Replacements in a minibinder against an SCP2 sterol-binding domain-containing protein

The target was the SCP2 sterol-binding domain-containing protein from a Thermoplasmatota archaeon.

Target sequence: MSDEADGREVLERVLEEFKEKMEEDESLRDKMEDFDRDIQVDFESGEQYNLSLDGGDVSDIKDGELEDPDITLTSDAVTLRKLLDGEIGAMEAYAKDKINLDASFTDMLKFKNLL

Starting binder sequence: MKKKEEEKSVEELVRELREMLKGMSPAVKLFLFILNMPPNSSFSKYVAGMSEEEKEEAAEEFQRDQAVIYLAFSN

Structure prediction before any mutation:
Amino acid sequence: MSDEADGREVLERVLEEFKEKMEEDESLRDKMEDFDRDIQVDFESGEQYNLSLDGGDVSDIKDGELEDPDITLTSDAVTLRKLLDGEIGAMEAYAKDKINLDASFTDMLKFKNLL
Amino acid sequence: MKKKEEEKSVEELVRELREMLKGMSPAVKLFLFILNMPPNSSFSKYVAGMSEEEKEEAAEEFQRDQAVIYLAFSN
Repeated sequence: MSDEADGREVLERVLEEFKEKMEEDESLRDKMEDFDRDIQVDFESGEQYNLSLDGGDVSDIKDGELEDPDITLTSDAVTLRKLLDGEIGAMEAYAKDKINLDASFTDMLKFKNLL
Repeated sequence: MKKKEEEKSVEELVRELREMLKGMSPAVKLFLFILNMPPNSSFSKYVAGMSEEEKEEAAEEFQRDQAVIYLAFSN
């Protein structure tokens, strides 16, 4: 397995898997119905992408920077690939500063309302 | 019979969230983690302008939320 990764391709894999899960899992779809997020992804290489989640519908990946995203994820592409492949866990990567998140507190409370 | 509604404990929330995540791929779990993890910087923004009493109440709830996410995504 290579220690190189393409950030755009890795991000596309994550979103495709999420879209597929949403198609097959009615319970998850129902829980995500009220989630609306603008997500910024900044790779350490300098590449920037964004996407939106609207009621569980995930947009195509767009180039560039959002002015006021709800969530900003910062990572290198290799870390994201390792997360996607299950080589490291999300909490491990976050705790070791392999990924960085900036998100509004109010958006996080919604998971309680859906459980 | 007599029944009170109770606030769900951290343990109950963790159990429910772990059950929801069961069998999901690492990619799906990562995306859900990104959507739901409350980083400390978000808390500082959230409480800006609150009174000290309001900040204390918000801090307790924020810490509970972090504990739930930490425990549910740590396996």

All structures and outcomes described here were model predictions, and none came from an experiment.

Once p.Pro26Glu/p.Ala27Trp/p.Phe62Tyr/p.Asp65Leu was introduced into the starting binder, the predicted interaction with the target was severely undermined. Binder Pro26 had rested on target Leu84 and Gly86, Ala27 on target Glu17, Phe62 on target Phe105 and Asp65 on target Phe111. The candidate could not be placed reliably. Tryptophan may have crowded a snug site, but no replacement could be singled out.

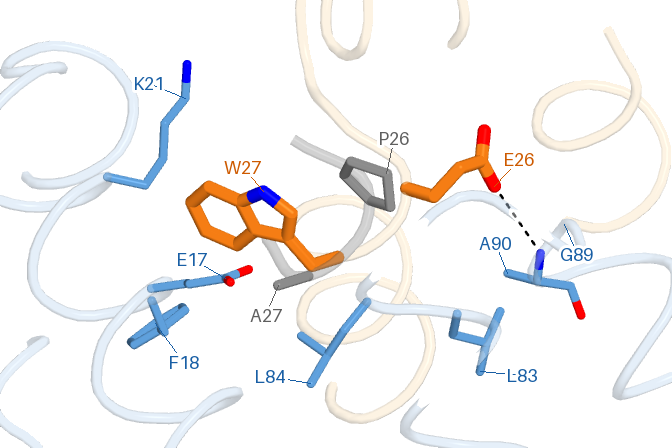
Binder p.Ala27Trp and p.Pro26Glu near target Glu17, Phe18 and Leu84, with old side chains gray, new ones orange and target residues blue. Here and below, any dashes link polar atoms that lie close in one sampled model; the description keeps to bonds found in a majority of the models.

In the p.Glu16Leu/p.Asn36Lys/p.Arg64Thr/p.Tyr70Leu candidate, the modelled bond with the target was far weaker than in the starting design. Binder Glu16 had grazed target Leu115, Arg64 had sat near the like-charged target Lys112, and Tyr70 had touched target Met91. No dependable pose emerged. One possible cost was putting a charge at binder position 36, which had faced the nonpolar ring of target Phe111.

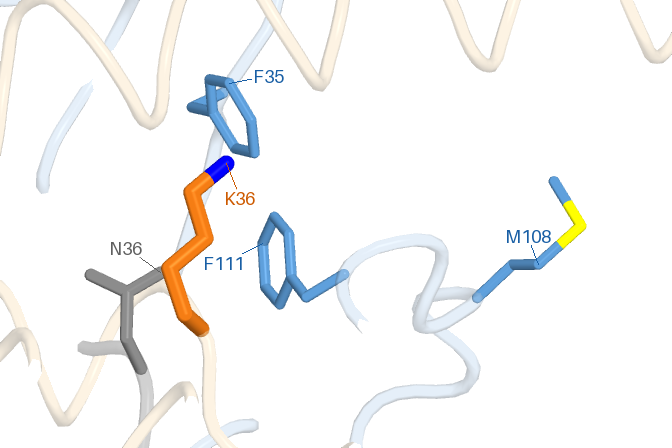
Binder p.Asn36Lys beside target Phe35, Met108 and Phe111.

Predicted affinity following p.Asp65Gly turned out essentially unchanged, and the starting design was retained. The aspartate had leaned on target Phe111, whereas glycine only brushed it and target Leu109. Binder Phe62 left target Phe105, while binder Leu17 and Tyr46 reached target Leu114 and Met108, respectively. A carboxylate in such oily surroundings apparently contributed little.

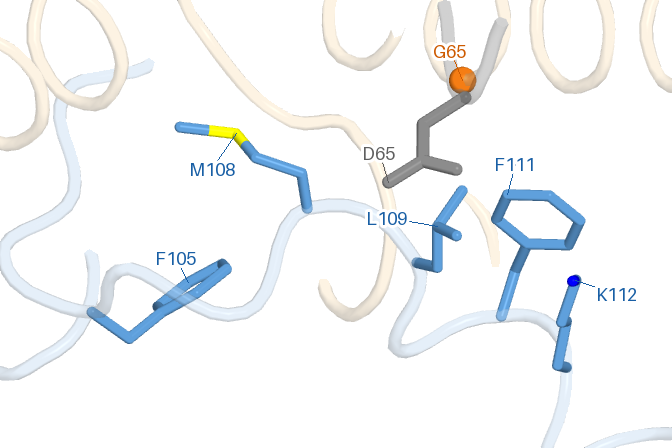
Binder p.Asp65Gly near target Met108, Leu109 and Phe111.

With p.Phe31Leu, the computed interaction was roughly preserved, and the replacement was not adopted. Binder Phe31 had filled a hydrophobic pocket lined by target Val14, Leu15, Phe18, Ile39 and Leu51. Leucine retained only Phe18, although binder Ala27 picked up target Val14. The contacts did not explain why so much lost packing cost so little.

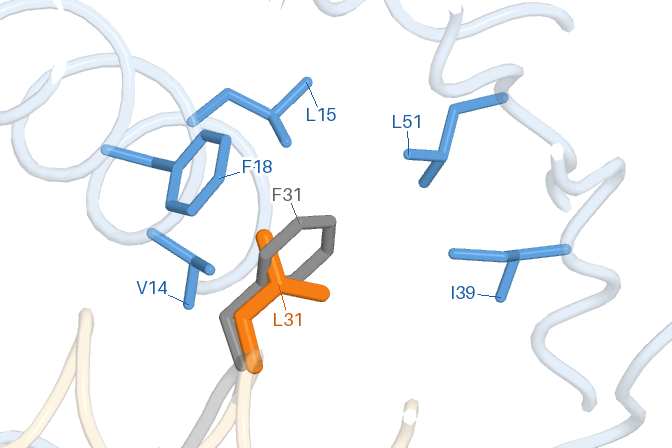
Binder p.Phe31Leu among target Val14, Leu15, Phe18, Ile39 and Leu51.

The p.Asn36Leu candidate was expected to bind more strongly than the starting binder, and it became the best design so far. Asparagine had met only target Phe111, while leucine also nestled against target Leu109 and Leu114. Binder Leu13 joined in at target Phe111. Leucine is close to asparagine in size but has no amide needing hydrogen-bond partners, which probably suited this nonpolar patch.

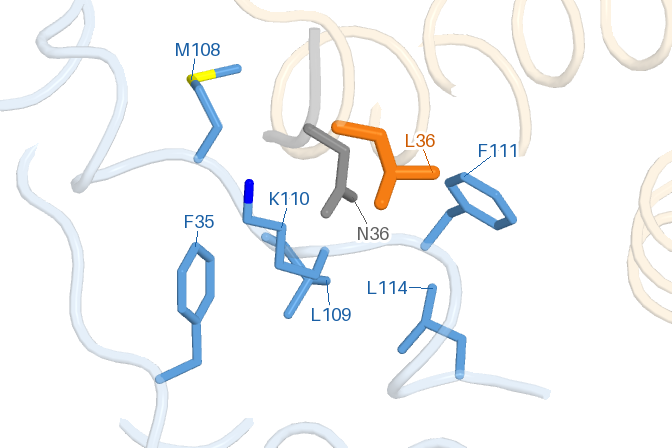
Binder p.Asn36Leu with target Leu109, Phe111 and Leu114.

Modelled affinity following p.Leu17Ile/p.Val28Thr/p.Phe33Ala/p.Leu36Gly turned out far lower than in the best design so far. Binder Leu17 and Leu36 had covered the target's C-terminal end around Phe111. Binder Val28 had lain against target Glu17, Phe18 and Lys21, and binder Phe33 against target Ala90, Met91 and Tyr94. No credible complex remained, plausibly because hydrophobic surface was stripped from several places at once.

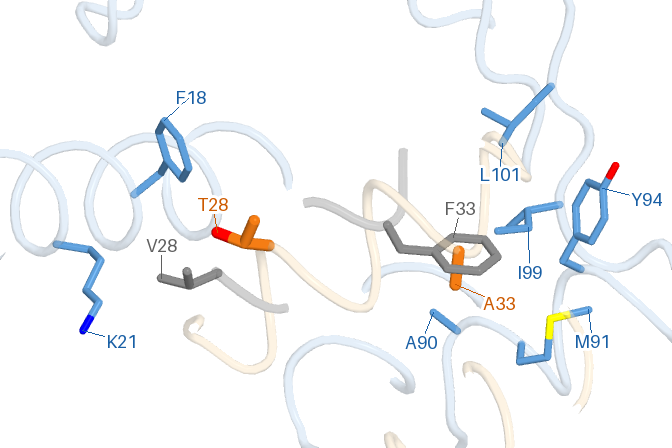
Binder p.Val28Thr and p.Phe33Ala near target Phe18, Lys21, Met91 and Tyr94, with the candidate laid onto the earlier pose.

Once p.Gln63Phe/p.Tyr70Arg was made, the predicted interaction was strengthened, and both replacements were carried forward alongside Leu36. Binder position 63 had no lasting contact with the target before or after. Arg70 lay against target Met91 as tyrosine had, and binder Leu13 gained target Lys112. These modest differences did not account for the improvement or show which replacement produced it.

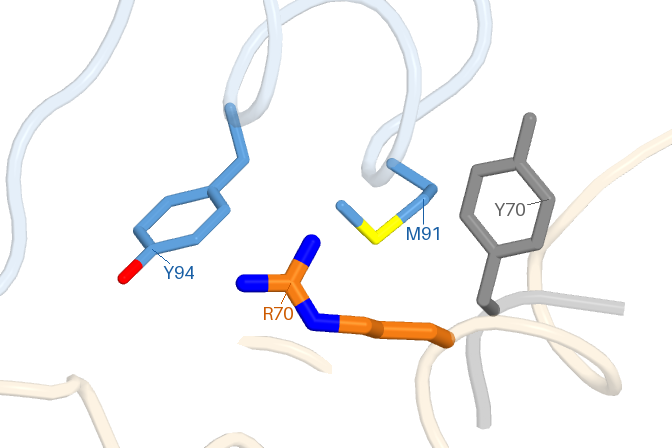
Binder p.Tyr70Arg beside target Met91 and Tyr94.

In the p.Ile34Leu/p.Leu35Val candidate, the computed bond was much weaker than in the best design so far. Binder Leu34 kept the isoleucine's partners, target Leu73 and Leu101. Val35, however, gave up target Phe35 and Leu53 and met target Leu109 instead, and nearby binder Phe31, Phe33 and Met37 each lost some packing. The shorter, beta-branched valine may have fitted poorly, though it was not tried alone.

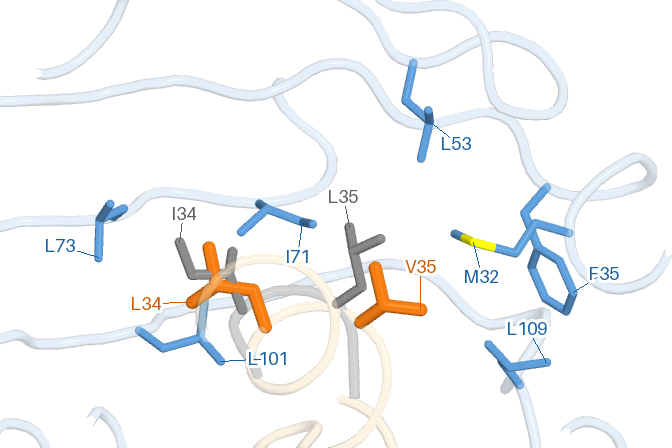
Binder p.Leu35Val and p.Ile34Leu among target Phe35, Leu53, Leu73, Leu101 and Leu109.

Expected affinity following p.Leu13Phe/p.Pro38Ala/p.Ser42Thr/p.Lys45Arg came out far lower. The binder shifted on the target. Its Ala38 formed a backbone hydrogen bond to target Arg37 and touched target Asp70 and Ile71, while its Thr42 skimmed target Asp36. Binder Phe13 lacked the leucine's hold on target Phe111 and Lys112, and binder Arg45 lacked the lysine's salt bridge to target Asp102. The new contacts apparently could not compensate.

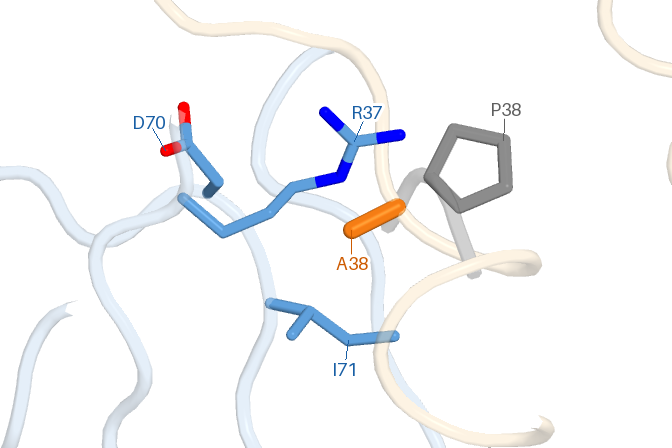
Binder p.Pro38Ala near target Arg37, Asp70 and Ile71, with the old binder laid onto the new pose.

With p.Phe33Ile, the modelled interaction was badly undermined. The binder's phenylalanine had fitted among target Ala90, Met91, Tyr94 and Leu101, and isoleucine left no trustworthy pose. Because this replacement stood alone, it suggested that hydrophobicity was insufficient here and that the site needed the reach and flat face of the ring.

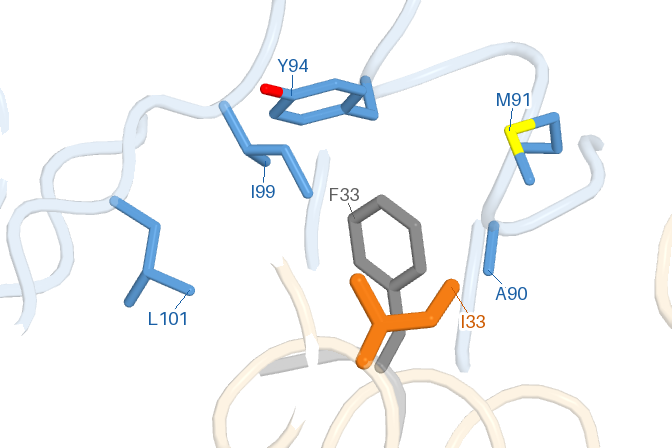
Binder p.Phe33Ile among target Ala90, Met91, Tyr94 and Leu101.

In the p.Pro38Val/p.Phe62Tyr/p.Arg64Tyr/p.Asp65Ile candidate, the predicted bond was stronger than in the best design so far, and the whole set was kept. Binder Val38 and Tyr62 both settled against target Phe105, where their predecessors had made little or no contact. Binder Ile65 met target Met108, whereas the aspartate had faced target Phe111. Binder Tyr64 lay along target Lys112, removing a like-charge pairing, and binder Glu61 formed a salt bridge to that lysine. Binder Ser42 also gained a hydrogen bond to target Asp102. Better nonpolar coverage and charge matching probably both helped, but the contributions could not be separated.

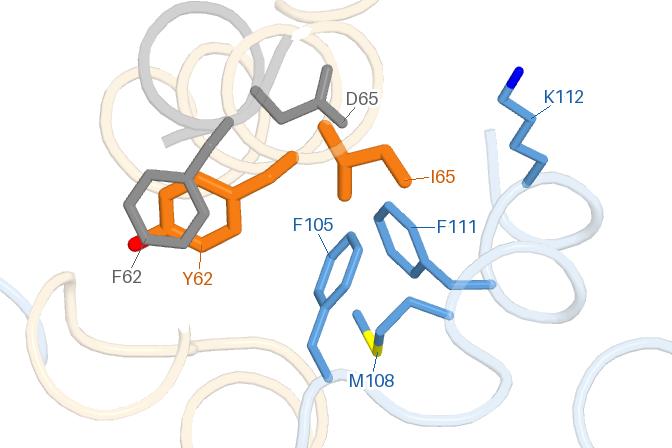
Binder p.Asp65Ile and p.Phe62Tyr near target Phe105, Met108, Phe111 and Lys112.

Computed affinity following p.Glu7Arg stayed about level, so the glutamate was retained. Binder Glu7 had formed a salt bridge with target Lys112, whereas arginine found no stable partner. Binder Tyr64 also left that lysine. The bridge seemed dispensable, as ion pairs from flexible, exposed ends often are.

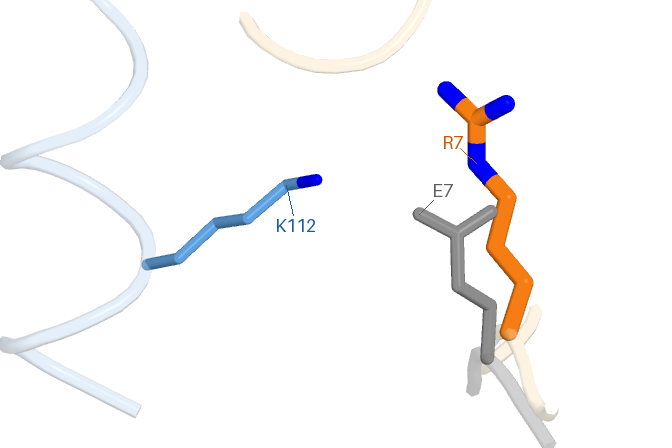
Binder p.Glu7Arg and target Lys112.

Once p.Glu16Lys/p.Ala27Leu/p.Phe33Met/p.Leu35Phe was made, the expected interaction was greatly weakened. Binder Glu16 had been peripheral, but Ala27 had sat between target Glu17 and Leu84, and Leu35 against target Phe35, Arg37 and Leu53. The candidate had no convincing placement. Losing the binder's Phe33 ring may have been enough, given the isoleucine result, and extra bulk at the other sites could have added strain.

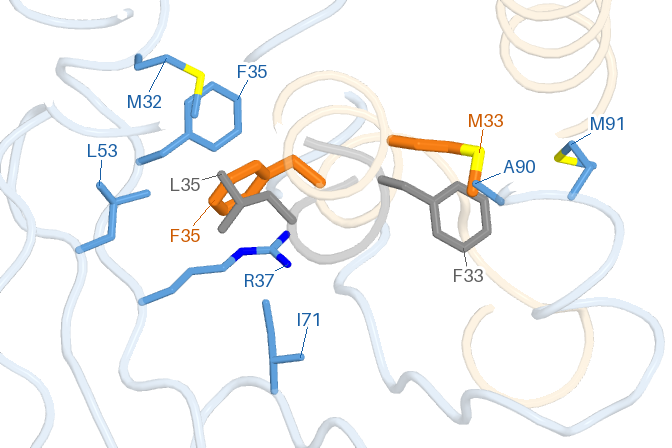
Binder p.Leu35Phe and p.Phe33Met near target Phe35, Arg37, Leu53, Ala90 and Met91.

The p.Glu16Ala/p.Tyr62Leu candidate was modelled to bind far more weakly than the best design so far. Binder Ala16 sat more closely against target Leu115 than glutamate had, but Leu62 only skirted target Phe105 and Met108, losing the tyrosine's ring-to-ring contact with Phe105. The binder's Glu7 salt bridge and its Ser42 hydrogen bond to target Asp102 also disappeared. The missing ring was a plausible cause, though unproven.

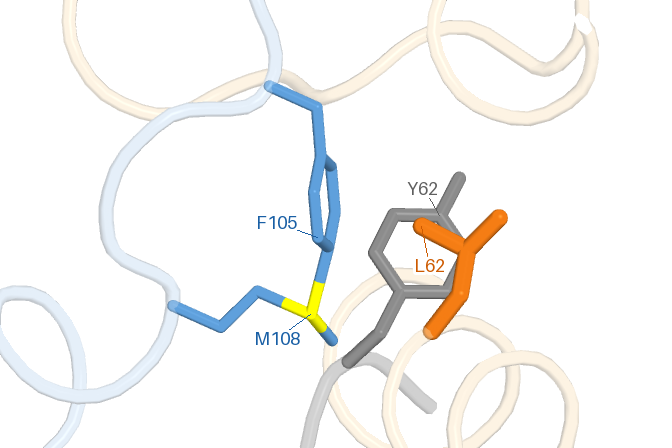
Binder p.Tyr62Leu beside target Phe105 and Met108.

Predicted affinity following p.Leu35Met/p.Val38Glu/p.Tyr46Leu/p.Glu61Asp turned out much lower. Binder Met35 left target Phe35 but reached target Met32, Ile39 and Ile71. Binder Glu38 hydrogen-bonded to the backbone of target Phe105, and Asp61 kept the bridge to target Lys112. Binder Leu46, however, lost the tyrosine's contact with target Phe105, and binder Leu36 slipped off target Leu114. Removing a ring and adding a charge beside target Phe105 may have outweighed the new contacts.

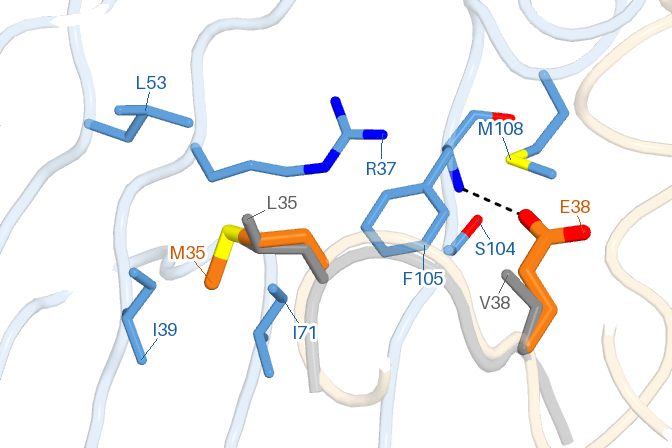
Binder p.Leu35Met and p.Val38Glu near target Arg37, Ile39, Leu53, Phe105 and Met108.

With p.Ser25Lys/p.Phe31Pro/p.Ala58Ser/p.Ile65Arg, the computed interaction was severely undermined. Binder Ser25 had hydrogen-bonded to target Glu17, Phe31 had occupied the pocket around target Phe18, Ala58 had grazed target Phe105, and Ile65 had covered target Met108. No reliable pose was found. Leucine had been tolerated at binder position 31, but proline lacks a backbone amide hydrogen and may have distorted this central helix, whatever the other replacements did.

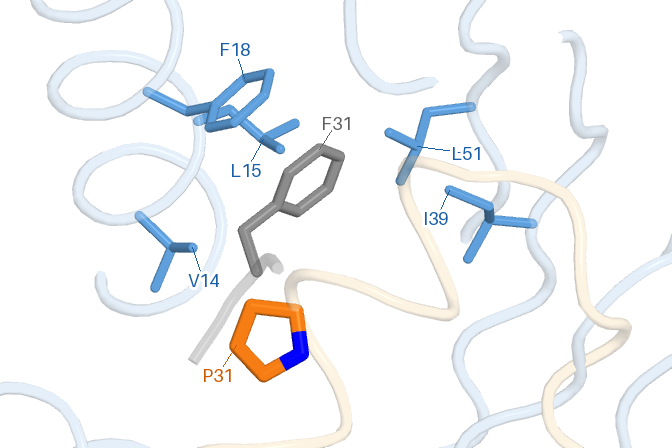
Binder p.Phe31Pro among target Val14, Leu15, Phe18, Ile39 and Leu51, with the candidate laid onto the earlier pose.

In the p.Pro26Ala/p.Ile34Val/p.Pro39Ser/p.Ser74Asn candidate, the expected bond was far weaker than in the best design so far. Binder Ala26 loosened the proline's fit against target Leu84 and Gly86, and Val34 traded target Leu73 for Ile71 and Leu101. Binder Ser39 exchanged packing on target Tyr94 and Leu101 for a hydrogen bond to target Asp102, which lost its salt bridge to binder Lys45. Binder position 74 remained marginal. The prolines may have supplied both shape and rigidity.

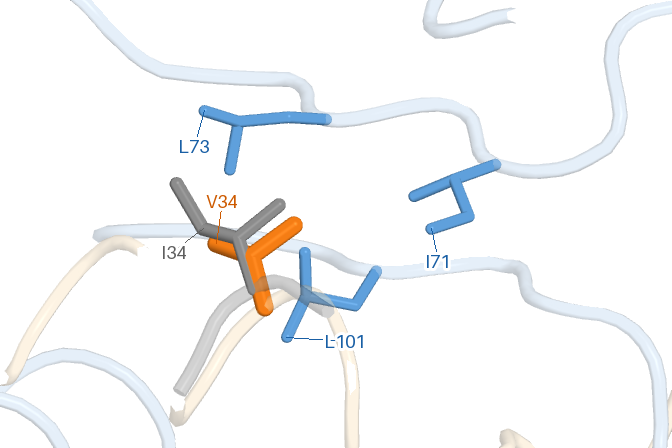
Binder p.Ile34Val near target Ile71, Leu73 and Leu101.

Modelled affinity following p.Leu36Gln dropped sharply. Glutamine kept target Phe111 but lost target Leu114, and binder Glu7, Tyr64 and Val68 also lost contacts with the target's C-terminal end. Together with the earlier gain from exchanging asparagine for leucine, this implied that the site preferred hydrocarbon to an amide.

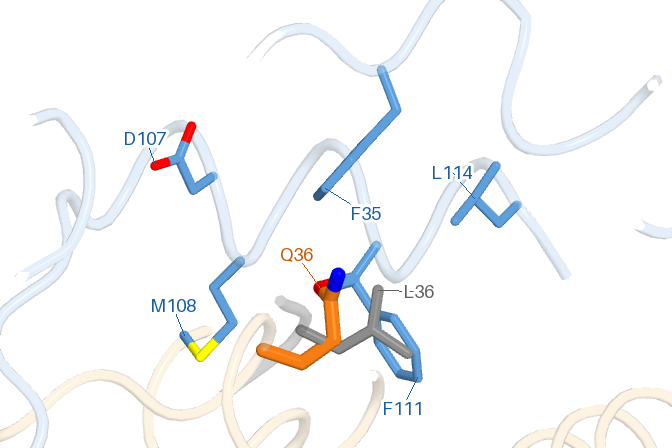
Binder p.Leu36Gln near target Phe35, Met108, Phe111 and Leu114.

The best design overall carried p.Asn36Leu/p.Pro38Val/p.Phe62Tyr/p.Gln63Phe/p.Arg64Tyr/p.Asp65Ile/p.Tyr70Arg. It was predicted to bind far better than the starting design, with a confidently modelled interface.

Final binder sequence: MKKKEEEKSVEELVRELREMLKGMSPAVKLFLFILLMVPNSSFSKYVAGMSEEEKEEAAEEYFYIQAVIRLAFSN

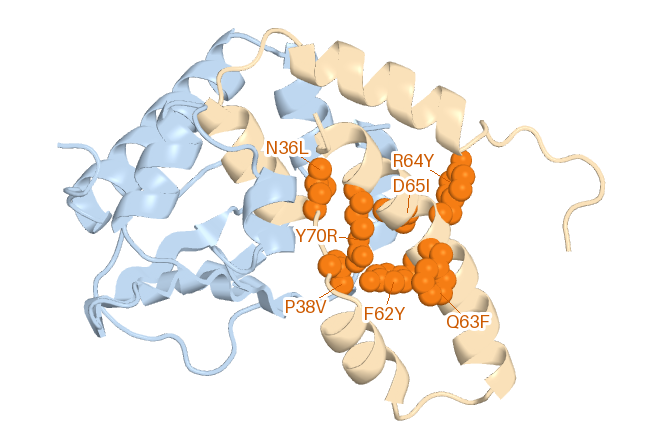
The whole final complex, with the target pale blue, the binder pale orange and side chains that differ from the start as orange spheres.

The predictions favored a binder that laid a hydrophobic second helix into the target. Single replacements gave the clearest support to Phe33, facing target Ala90, Met91, Tyr94 and Leu101, and to Leu36, facing target Phe111 and Leu114. Binder position 31 accepted phenylalanine or leucine. Grouped replacements argued more tentatively for keeping binder Pro26, a small residue at 27, Ile34, Leu35 and Pro39.

Around target Phe105 and Met108, the predictions favored nonpolar and aromatic cover from binder Val38, Tyr46, Tyr62 and Ile65. Near target Lys112 they favored neutral Tyr64 with acidic Glu61, although the salt bridge from binder Glu7 was optional. The changes to avoid were removing the ring at binder position 33 and putting an amide at 36. Less certainly, the predictions also disfavored proline in the middle of that helix, charges against the target's nonpolar patches, and resizing side chains that already fitted closely.